# Side chains at the interface of a minibinder and a PABC domain

The starting design was a 73-residue minibinder that laid its first and third helices against a PABC domain-containing protein from Adineta steineri. The target sequence used here may represent a single domain of that protein.

Target sequence: MDLTDQIVVAGQEPLTAAALANVTPREQKQMLGERLFPLIQRMQPDLAGTITGMLVDFHNNTELLHMLESRESLKAKVEEAFSVFQARRAK

Starting design: PGEFMAKFFLLEMRIMAGNSPEAQRIVDAGQRKIDAVMKTYADDTKRRIDGLFDVQYEVFEKVKAVKAREAAQ

Computed backbone of the complex, before any changes:
């Protein structure tokens, strides 16, 4: 792994409610984003970082956890975020 | 809002740039622009997010173009 371990975490373990409860909400966002990124990258190989960051910034941590647990929910949110970025890019 | 957008974008761009010094310099310049947007619009979330989109679009397209040119050589 390189200097980007925060996004692509080698040896990443399942995220538990107990692990989240032991950290601040901001730290929760970092942890959730790190877990979401590889899933999002498989859906959108380009712009995965932008999409991950958009989702983390604009959803509460309960919603983010649900995205980790439901690929249907995550896919819908990724498509929404990608559409926003594409609309700006086309301008 | 915008902190994680900037964070994950820059990390992705560093990965994309890889061992290309030209691409890494573009990411460096992009990081400076992102830092400026975050400071300039610290109290204006809408302008901050709009500025981040603009910088991210610019950096992504420049890095992609550099990587495409290098792959063709």
């Amino acid at each position: 792994m390189d200097l980007t371990d925060q996004i692509v975490v080698a040896g990443q373990e399942p995220l538990t409610a107990a692990a989240l409860a032991n950290v601040t909400p901001r730290e929760q966002k970092q942890m959730l984003g790190e877990r979401l990124f590889p899933l999002i990258q498989r859906m959108q190989p380009d712009l995965a970082g932008t999409i991950t960051g958009m989702l983390v910034d604009f959803h509460n941590n309960t919603e983010l956890l649900h995205m980790l647990e439901s690929r249907e929910s995550l896919k819908a949110k990724v498509e929404e975020a990608f559409s926003v970025f594409q609309a700006r890019r086309a301008k | 809002p915008g902190e994680f957008m900037a964070k994950f974008f820059l990390l992705e761009m560093r990965i994309m740039a890889g061992n290309s010094p030209e691409a890494q310099r573009i990411v460096d310049a992009g990081q400076r622009k992102i830092d400026a947007v975050m400071k300039t619009y610290a109290d204006d979330t809408k302008r901050r997010i709009d500025g981040l989109f603009d910088v991210q679009y610019e950096v992504f397209e420049k890095v992609k173009a550099v990587k495409a040119r290098e792959a063709a050589q």

All structures and all changes in binding described here were predicted by computer, and none was measured.

On the binder's first helix, Phe8 lay over a patch formed by target Gly33, Glu34, Gly49, Thr52 and Gly53. Nearby, the backbone of binder Gly2, Phe4 and Met5 made hydrogen bonds to target Asp57. On the third helix, binder Phe53 rested against target Met54, Phe85 and Arg88, while binder Asp50 and Asp54 formed salt bridges with that arginine.

## The first helix and the loop before it

In the prediction, F8Y appeared to compromise binding. Binder Tyr8 still covered the target's glycines and Thr52 but lost contact with Glu34, and binder Lys7 lost its hydrogen bond to target Gln30. Glycines leave a helix backbone exposed, so a flat ring can lie very close to it. Such a fit probably left little room for an added hydroxyl.

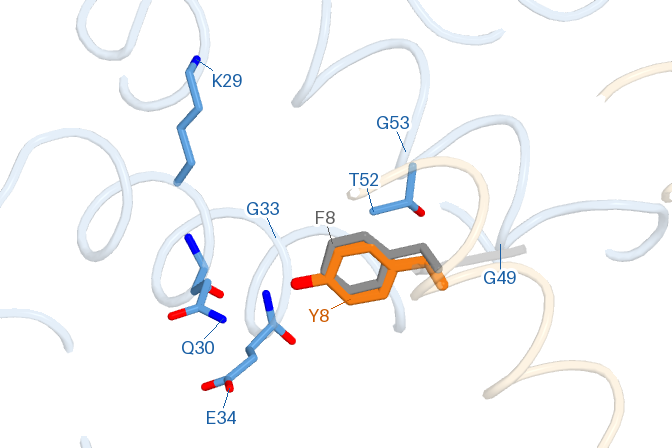
F8Y is shown beside target Gly33, Glu34, Gly49, Thr52 and Gly53, with the old side chain in gray, the new one in orange and target residues in blue. Here and below, any dashes link polar atoms that lie close in one sampled model; the text counts only contacts that most of the models share.

When F9Y was modeled, the complex was less stable than with the starting design. Either ring at binder position 9 only grazed target Gly49 and Thr50, so the contacts did not explain the loss.

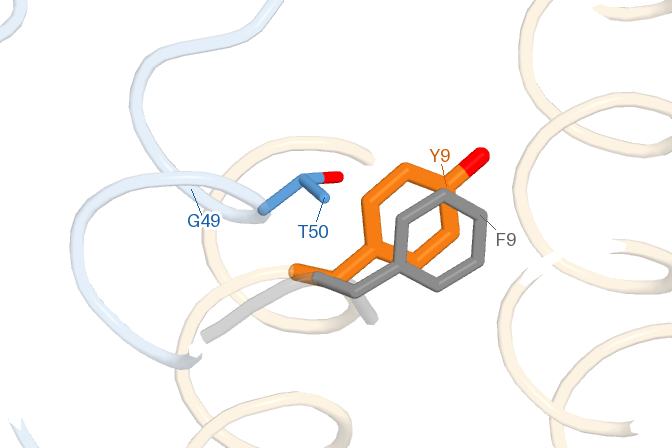
F9Y is shown with target Gly49 and Thr50.

It seemed that G2N left predicted affinity where it was. In the binder's opening loop, Asn2 gave up the backbone hydrogen bond that Gly2 had made to target Asp57 and merely brushed Asp57 and Phe58. That bond was apparently dispensable, but the change offered no advantage and was not kept.

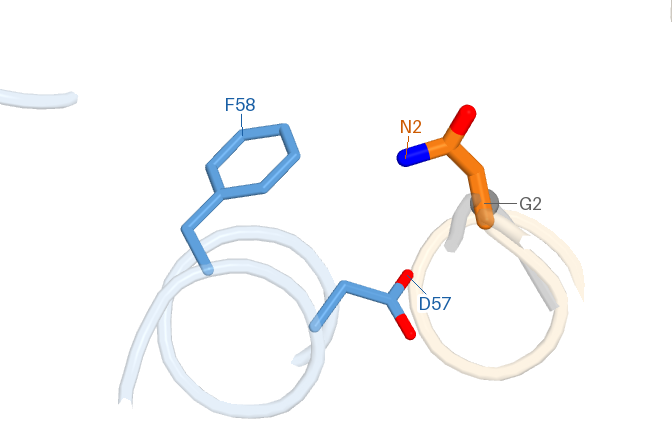
G2N is shown with target Asp57 and Phe58.

By the calculation, F8R appeared to weaken binding. Binder Arg8 retained contact with target Gly33, Gly49 and Thr52 but not Glu34 or Gly53. Hydrogen bonds shifted around target Thr50, and the one to target Gln30 disappeared. A flexible, charged side chain was probably a poor substitute for a ring on this flat surface.

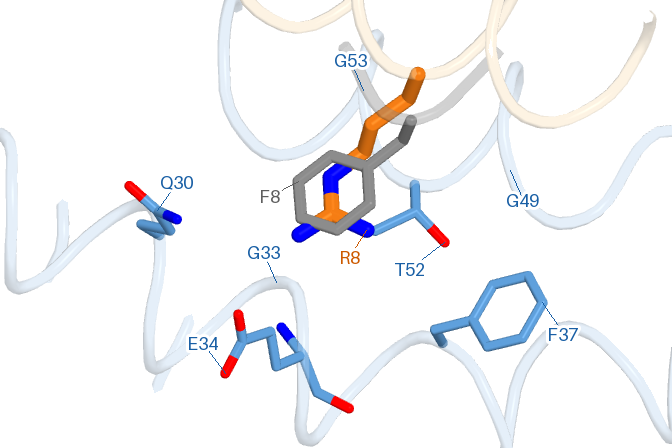
F8R is shown with target Gly33, Glu34, Gly49, Thr52 and Gly53.

Modeling F4N left the stability of the complex about the same. Binder Phe4 had leaned on target Arg26, Lys29, Gln30, Val56 and Asp57. The smaller Asn4 touched target Gly53, Val56 and Asp57, preserving the backbone hydrogen bond to Asp57 and adding one from its side chain. The polar gain may have offset the lost packing, and the starting design remained the best so far.

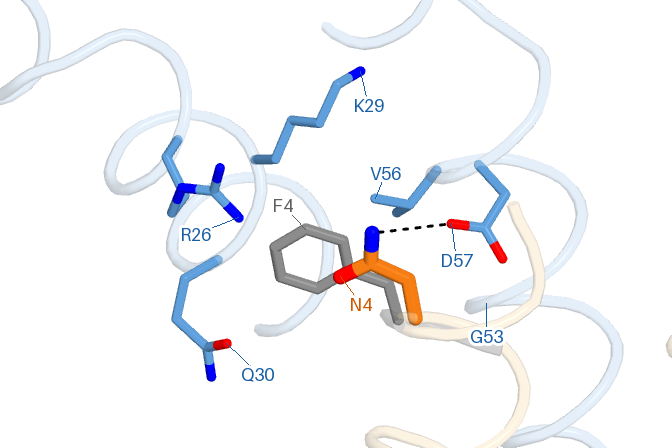
F4N is shown with target Arg26, Lys29, Gln30, Gly53, Val56 and Asp57.

F9V + K64Y seemed to leave predicted affinity lower. Binder Val9 settled against target Thr50, while position 64, on the binder's third helix, had no lasting contact before or after. Binder Phe8 gained contact with target Phe37, but binder Met5 lost its contact with target Met54. The penalty could not be assigned to either change alone.

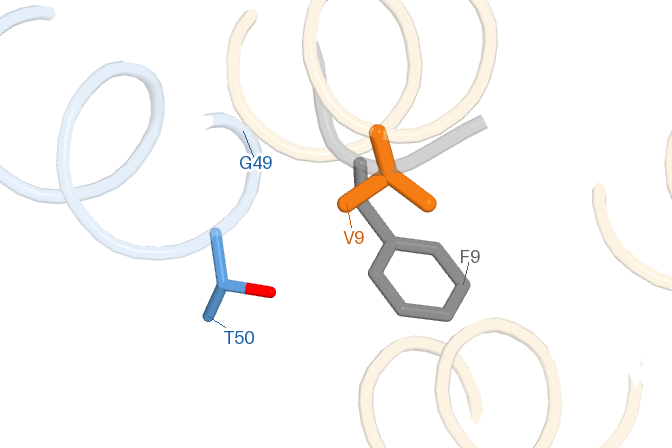
F9V is shown with target Gly49 and Thr50.

According to the prediction, E12G appeared to boost binding greatly, and this variant became the best design so far. Binder Glu12 had lain against target Leu47, Ala48 and Gly49, hydrogen bonding to the backbone of the latter two. Gly12 scarcely reached target Phe37 and Gly49, but binder Leu11 now met Phe37, and binder Met5 gained contact with target Asp57 and Phe58.

The improvement came although target Arg88 lost a backbone hydrogen bond with binder Asp50 and its salt bridge with binder Asp54. A plausible reading is that the glutamate had propped the helix away from the target, or had paid heavily for shedding water. A side chain can make hydrogen bonds and still cost more than it contributes.

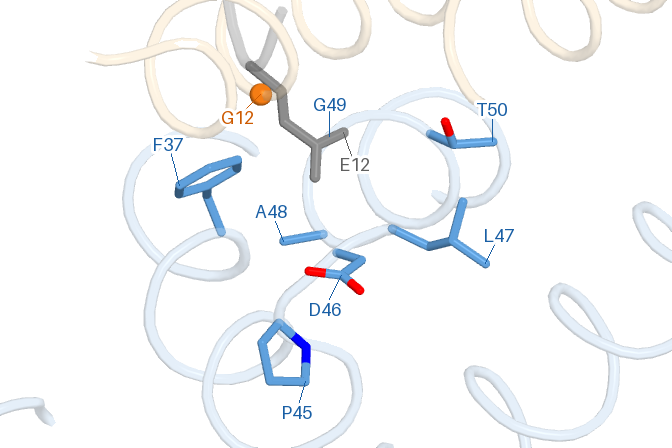
E12G is shown with target Phe37, Leu47, Ala48 and Gly49.

## The surface around target Gly53

When M5W was modeled on the design carrying Gly12, the complex was strongly destabilized. Binder Met5 had fitted against target Gly53, Met54, Asp57 and Phe58. Trp5 kept the backbone hydrogen bond to Asp57 but traded packing against Asp57 and Phe58 for contact with target Thr50, including a hydrogen bond to its backbone. Binder Phe4 and Phe53 also lost packing against target Asp57 and Met54, respectively. The rigid indole was probably too bulky for a space that methionine could bend to fill.

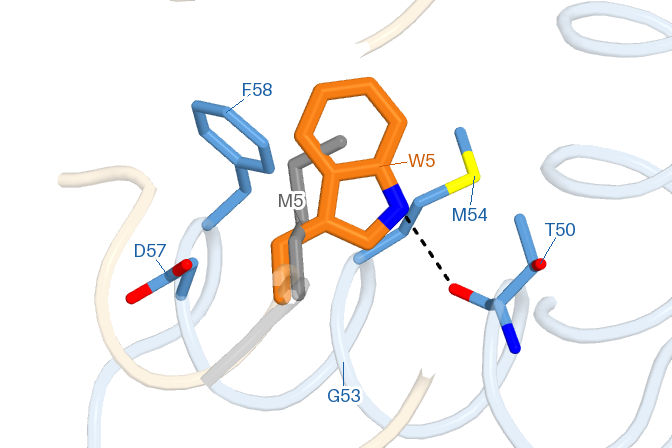
M5W is shown with target Thr50, Gly53, Met54, Asp57 and Phe58.

It seemed that F8L left predicted affinity far lower. Binder Leu8 reached target Gly49, Thr52 and Gly53 but no longer Gly33 or Glu34. Hydrophobic character alone was apparently insufficient, and the breadth of the phenyl ring may have been needed to span both sides of the patch.

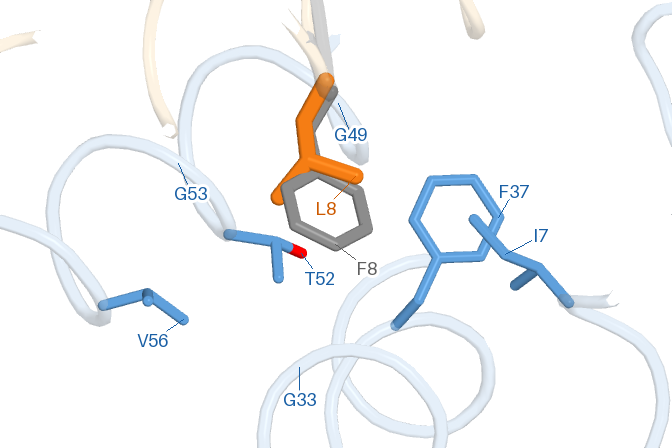
F8L is shown with target Gly33, Phe37, Gly49, Thr52 and Gly53.

In the calculation, M5R appeared to impair binding. Binder Arg5 formed a salt bridge with target Asp57 but lost the backbone hydrogen bond to it, along with contact with target Gly53 and Phe58. Binder Phe4 also let go of Asp57, and binder Ile49 of Phe58. Gains at binder Phe9 and Asp54 evidently did not compensate, suggesting that the original fit was worth more than a new charge pair.

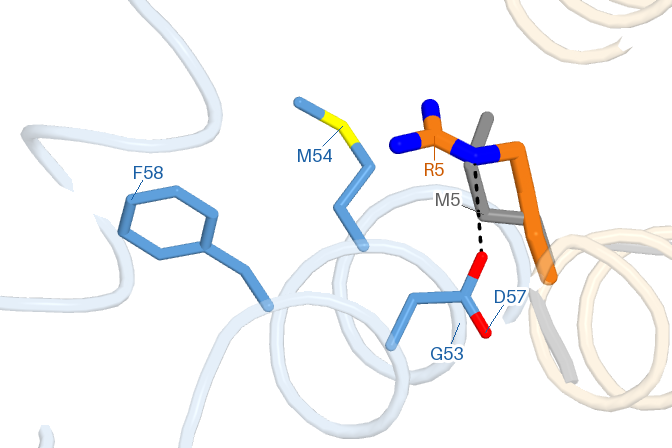
M5R is shown with target Gly53, Met54, Asp57 and Phe58.

With F8N, the modeled complex was much less stable. Like leucine, binder Asn8 touched only target Gly49, Thr52 and Gly53, and binder Leu11 also parted from target Phe37. A small polar amide presumably could not replace the broad nonpolar face of the ring.

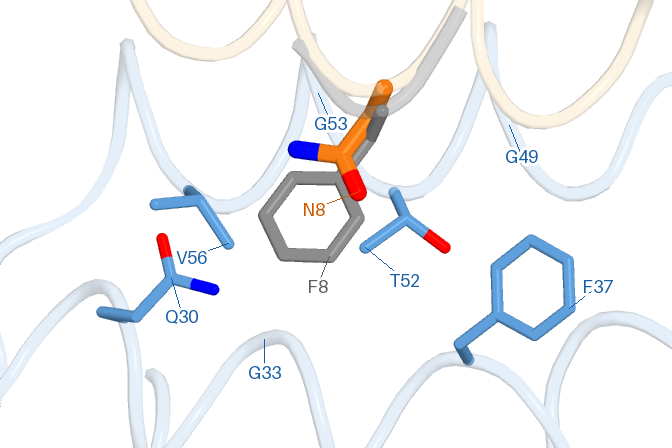
F8N is shown with target Gly33, Phe37, Gly49, Thr52 and Gly53.

## The third helix and its neighbors at the interface

Q56H seemed to leave expected affinity lower. In the best design so far, binder Gln56 made only glancing contact with target Thr50 and Phe85, whereas His56 sat against Thr50. The closer contact brought no benefit, and the cause of the loss was unclear.

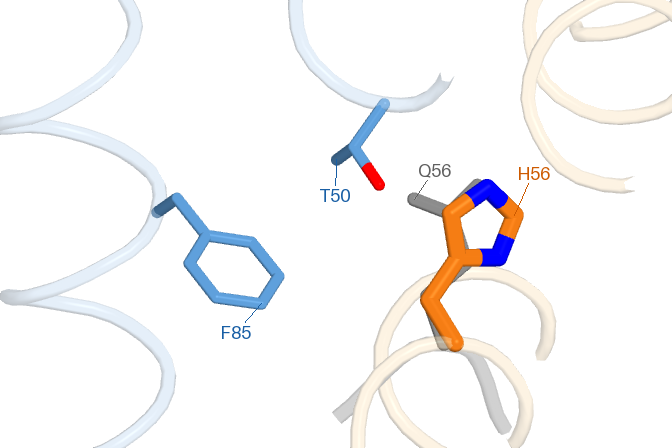
Q56H is shown with target Thr50 and Phe85.

As computed, F8A + F60V appeared to compromise binding severely. The binder could no longer be placed reliably on the target, so no new contacts could be read. The changes removed both the ring over the target's glycine patch and that of binder Phe60, which had rested on target loop residues Asp46 and Leu47. The other variants at position 8 made F8A a likely contributor, but the share of F60V was unknown.

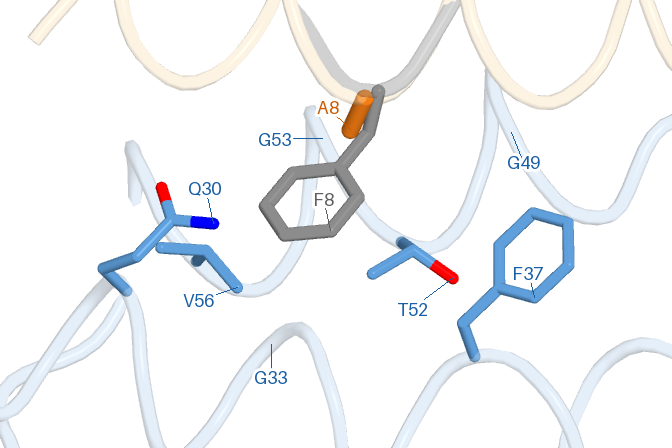
F8A is shown with the variant laid onto the earlier design's pose, near target Gly33, Phe37, Gly49, Thr52 and Gly53.

When G2N + Q56M was modeled, the complex was stabilized, and both changes joined Gly12 in the best design so far. Binder Asn2 again gave up the backbone hydrogen bond to target Asp57. Binder Met56 and Phe9 both closed against target Thr50, while binder Phe8 lost contact with target Glu34. G2N alone had been neutral in the starting design, which pointed toward the methionine, whose flexible nonpolar chain could suit the threonine's methyl group. Q56M was never tried alone, however, so this remained an inference.

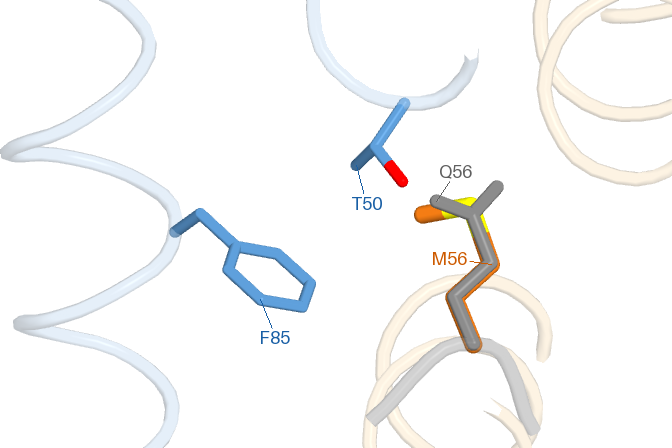
Q56M is shown with target Thr50 and Phe85.

It seemed that N2S + D50I left predicted affinity about level, and neither change was carried forward. Binder Ser2 and Glu3 gained backbone hydrogen bonds to target Asp57, and binder Met56 reached target Phe85. In the best design so far, binder Asp50 held target Arg88 by a salt bridge and, once again, a backbone hydrogen bond, whereas Ile50 made no lasting contact. The gains and losses may have cancelled, or each may have mattered little.

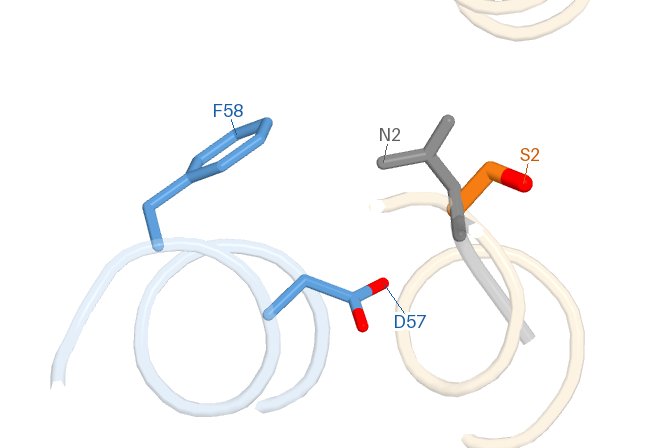
N2S is shown with target Asp57 and Phe58.

By the prediction, M5W + M56Y appeared to weaken binding greatly. Binder Trp5 again hydrogen bonded to the backbone of target Thr50 and lost its packing against target Asp57. Binder Tyr56 gave up contact with Thr50 and only skimmed target Phe85. The result agreed with that of M5W alone, so it said little about the tyrosine.

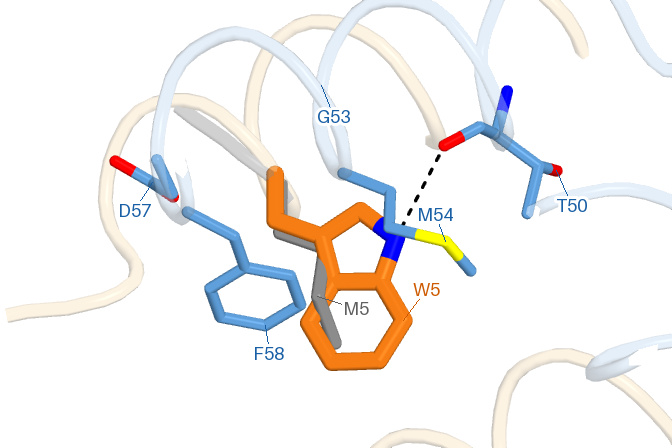
M5W, from the paired variant, is shown with target Thr50, Gly53, Met54, Asp57 and Phe58.

Modeling Y57V gave a more stable complex, and this variant became the best design so far. Binder Tyr57 had touched target Phe85 and Arg89, and Val57 reached target Arg88 as well. Binder Met56 gained contact with Phe85, binder Phe60 met Arg89, and binder Glu61 formed a salt bridge with Arg89. The smaller side chain probably let the third helix settle more closely against the target's last helix.

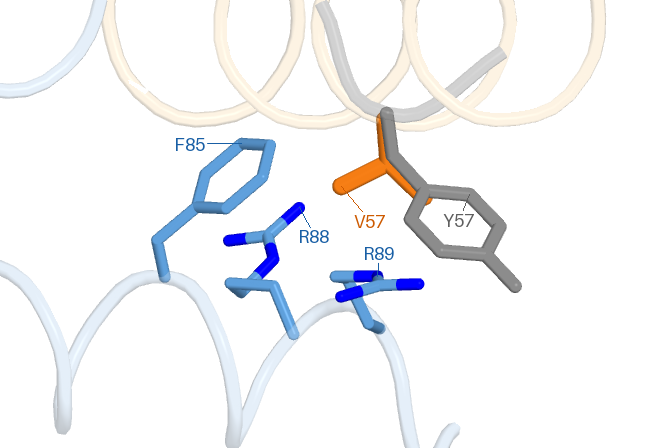
Y57V is shown with target Phe85, Arg88 and Arg89.

K7Q seemed to leave expected affinity where it was, and it was not kept. On the binder's first helix, Gln7 preserved the hydrogen bond that Lys7 had made to target Gln30, though not the accompanying packing. The positive charge apparently mattered little there.

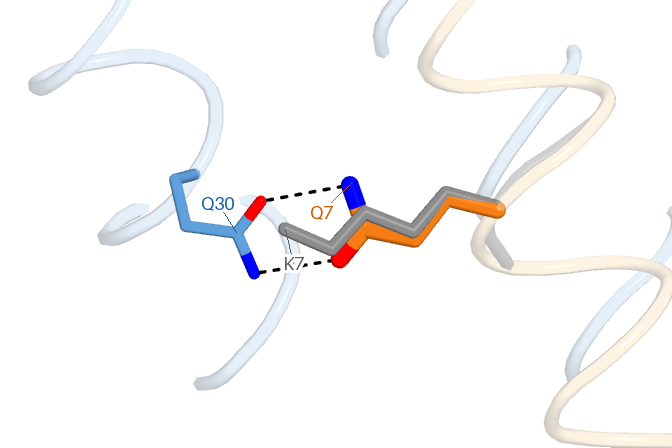
K7Q is shown with target Gln30.

## The interface as a whole

The best design overall carried G2N + E12G + Q56M + Y57V. It was predicted to bind far better than the starting design, and its interface was modeled with confidence.

Final design: PNEFMAKFFLLGMRIMAGNSPEAQRIVDAGQRKIDAVMKTYADDTKRRIDGLFDVMVEVFEKVKAVKAREAAQ

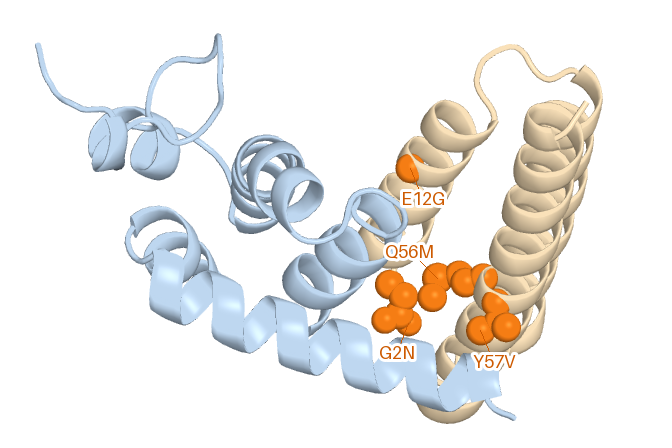
The whole final complex is shown with the target in pale blue, the binder in pale orange and the side chains that differ from the start as orange spheres.

On the binder's first helix, the predictions favored phenylalanine at position 8, spanning the target's glycine patch, and a flexible methionine at position 5, beside target Gly53, Asp57 and Phe58. Smaller, charged or hydroxylated replacements at position 8 all fared worse, as did tryptophan or arginine at position 5 and tyrosine in place of Phe9. At position 12, glycine was strongly preferred to glutamate. Binder positions 2, 4 and 7 tolerated the uncharged polar residues tried.

On the third helix, the favored arrangement placed binder Phe53, Met56, a compact Val57 and Phe60 around target Phe85. Binder Asp50, Asp54 and Glu61 paired with target Arg88 and Arg89, although no variant isolated the value of those salt bridges. Histidine at binder position 56 and tyrosine at 57 were best avoided. Overall, the predictions favored close nonpolar packing by both helices, and disfavored bulk or charge that added a local contact at the expense of its neighbors.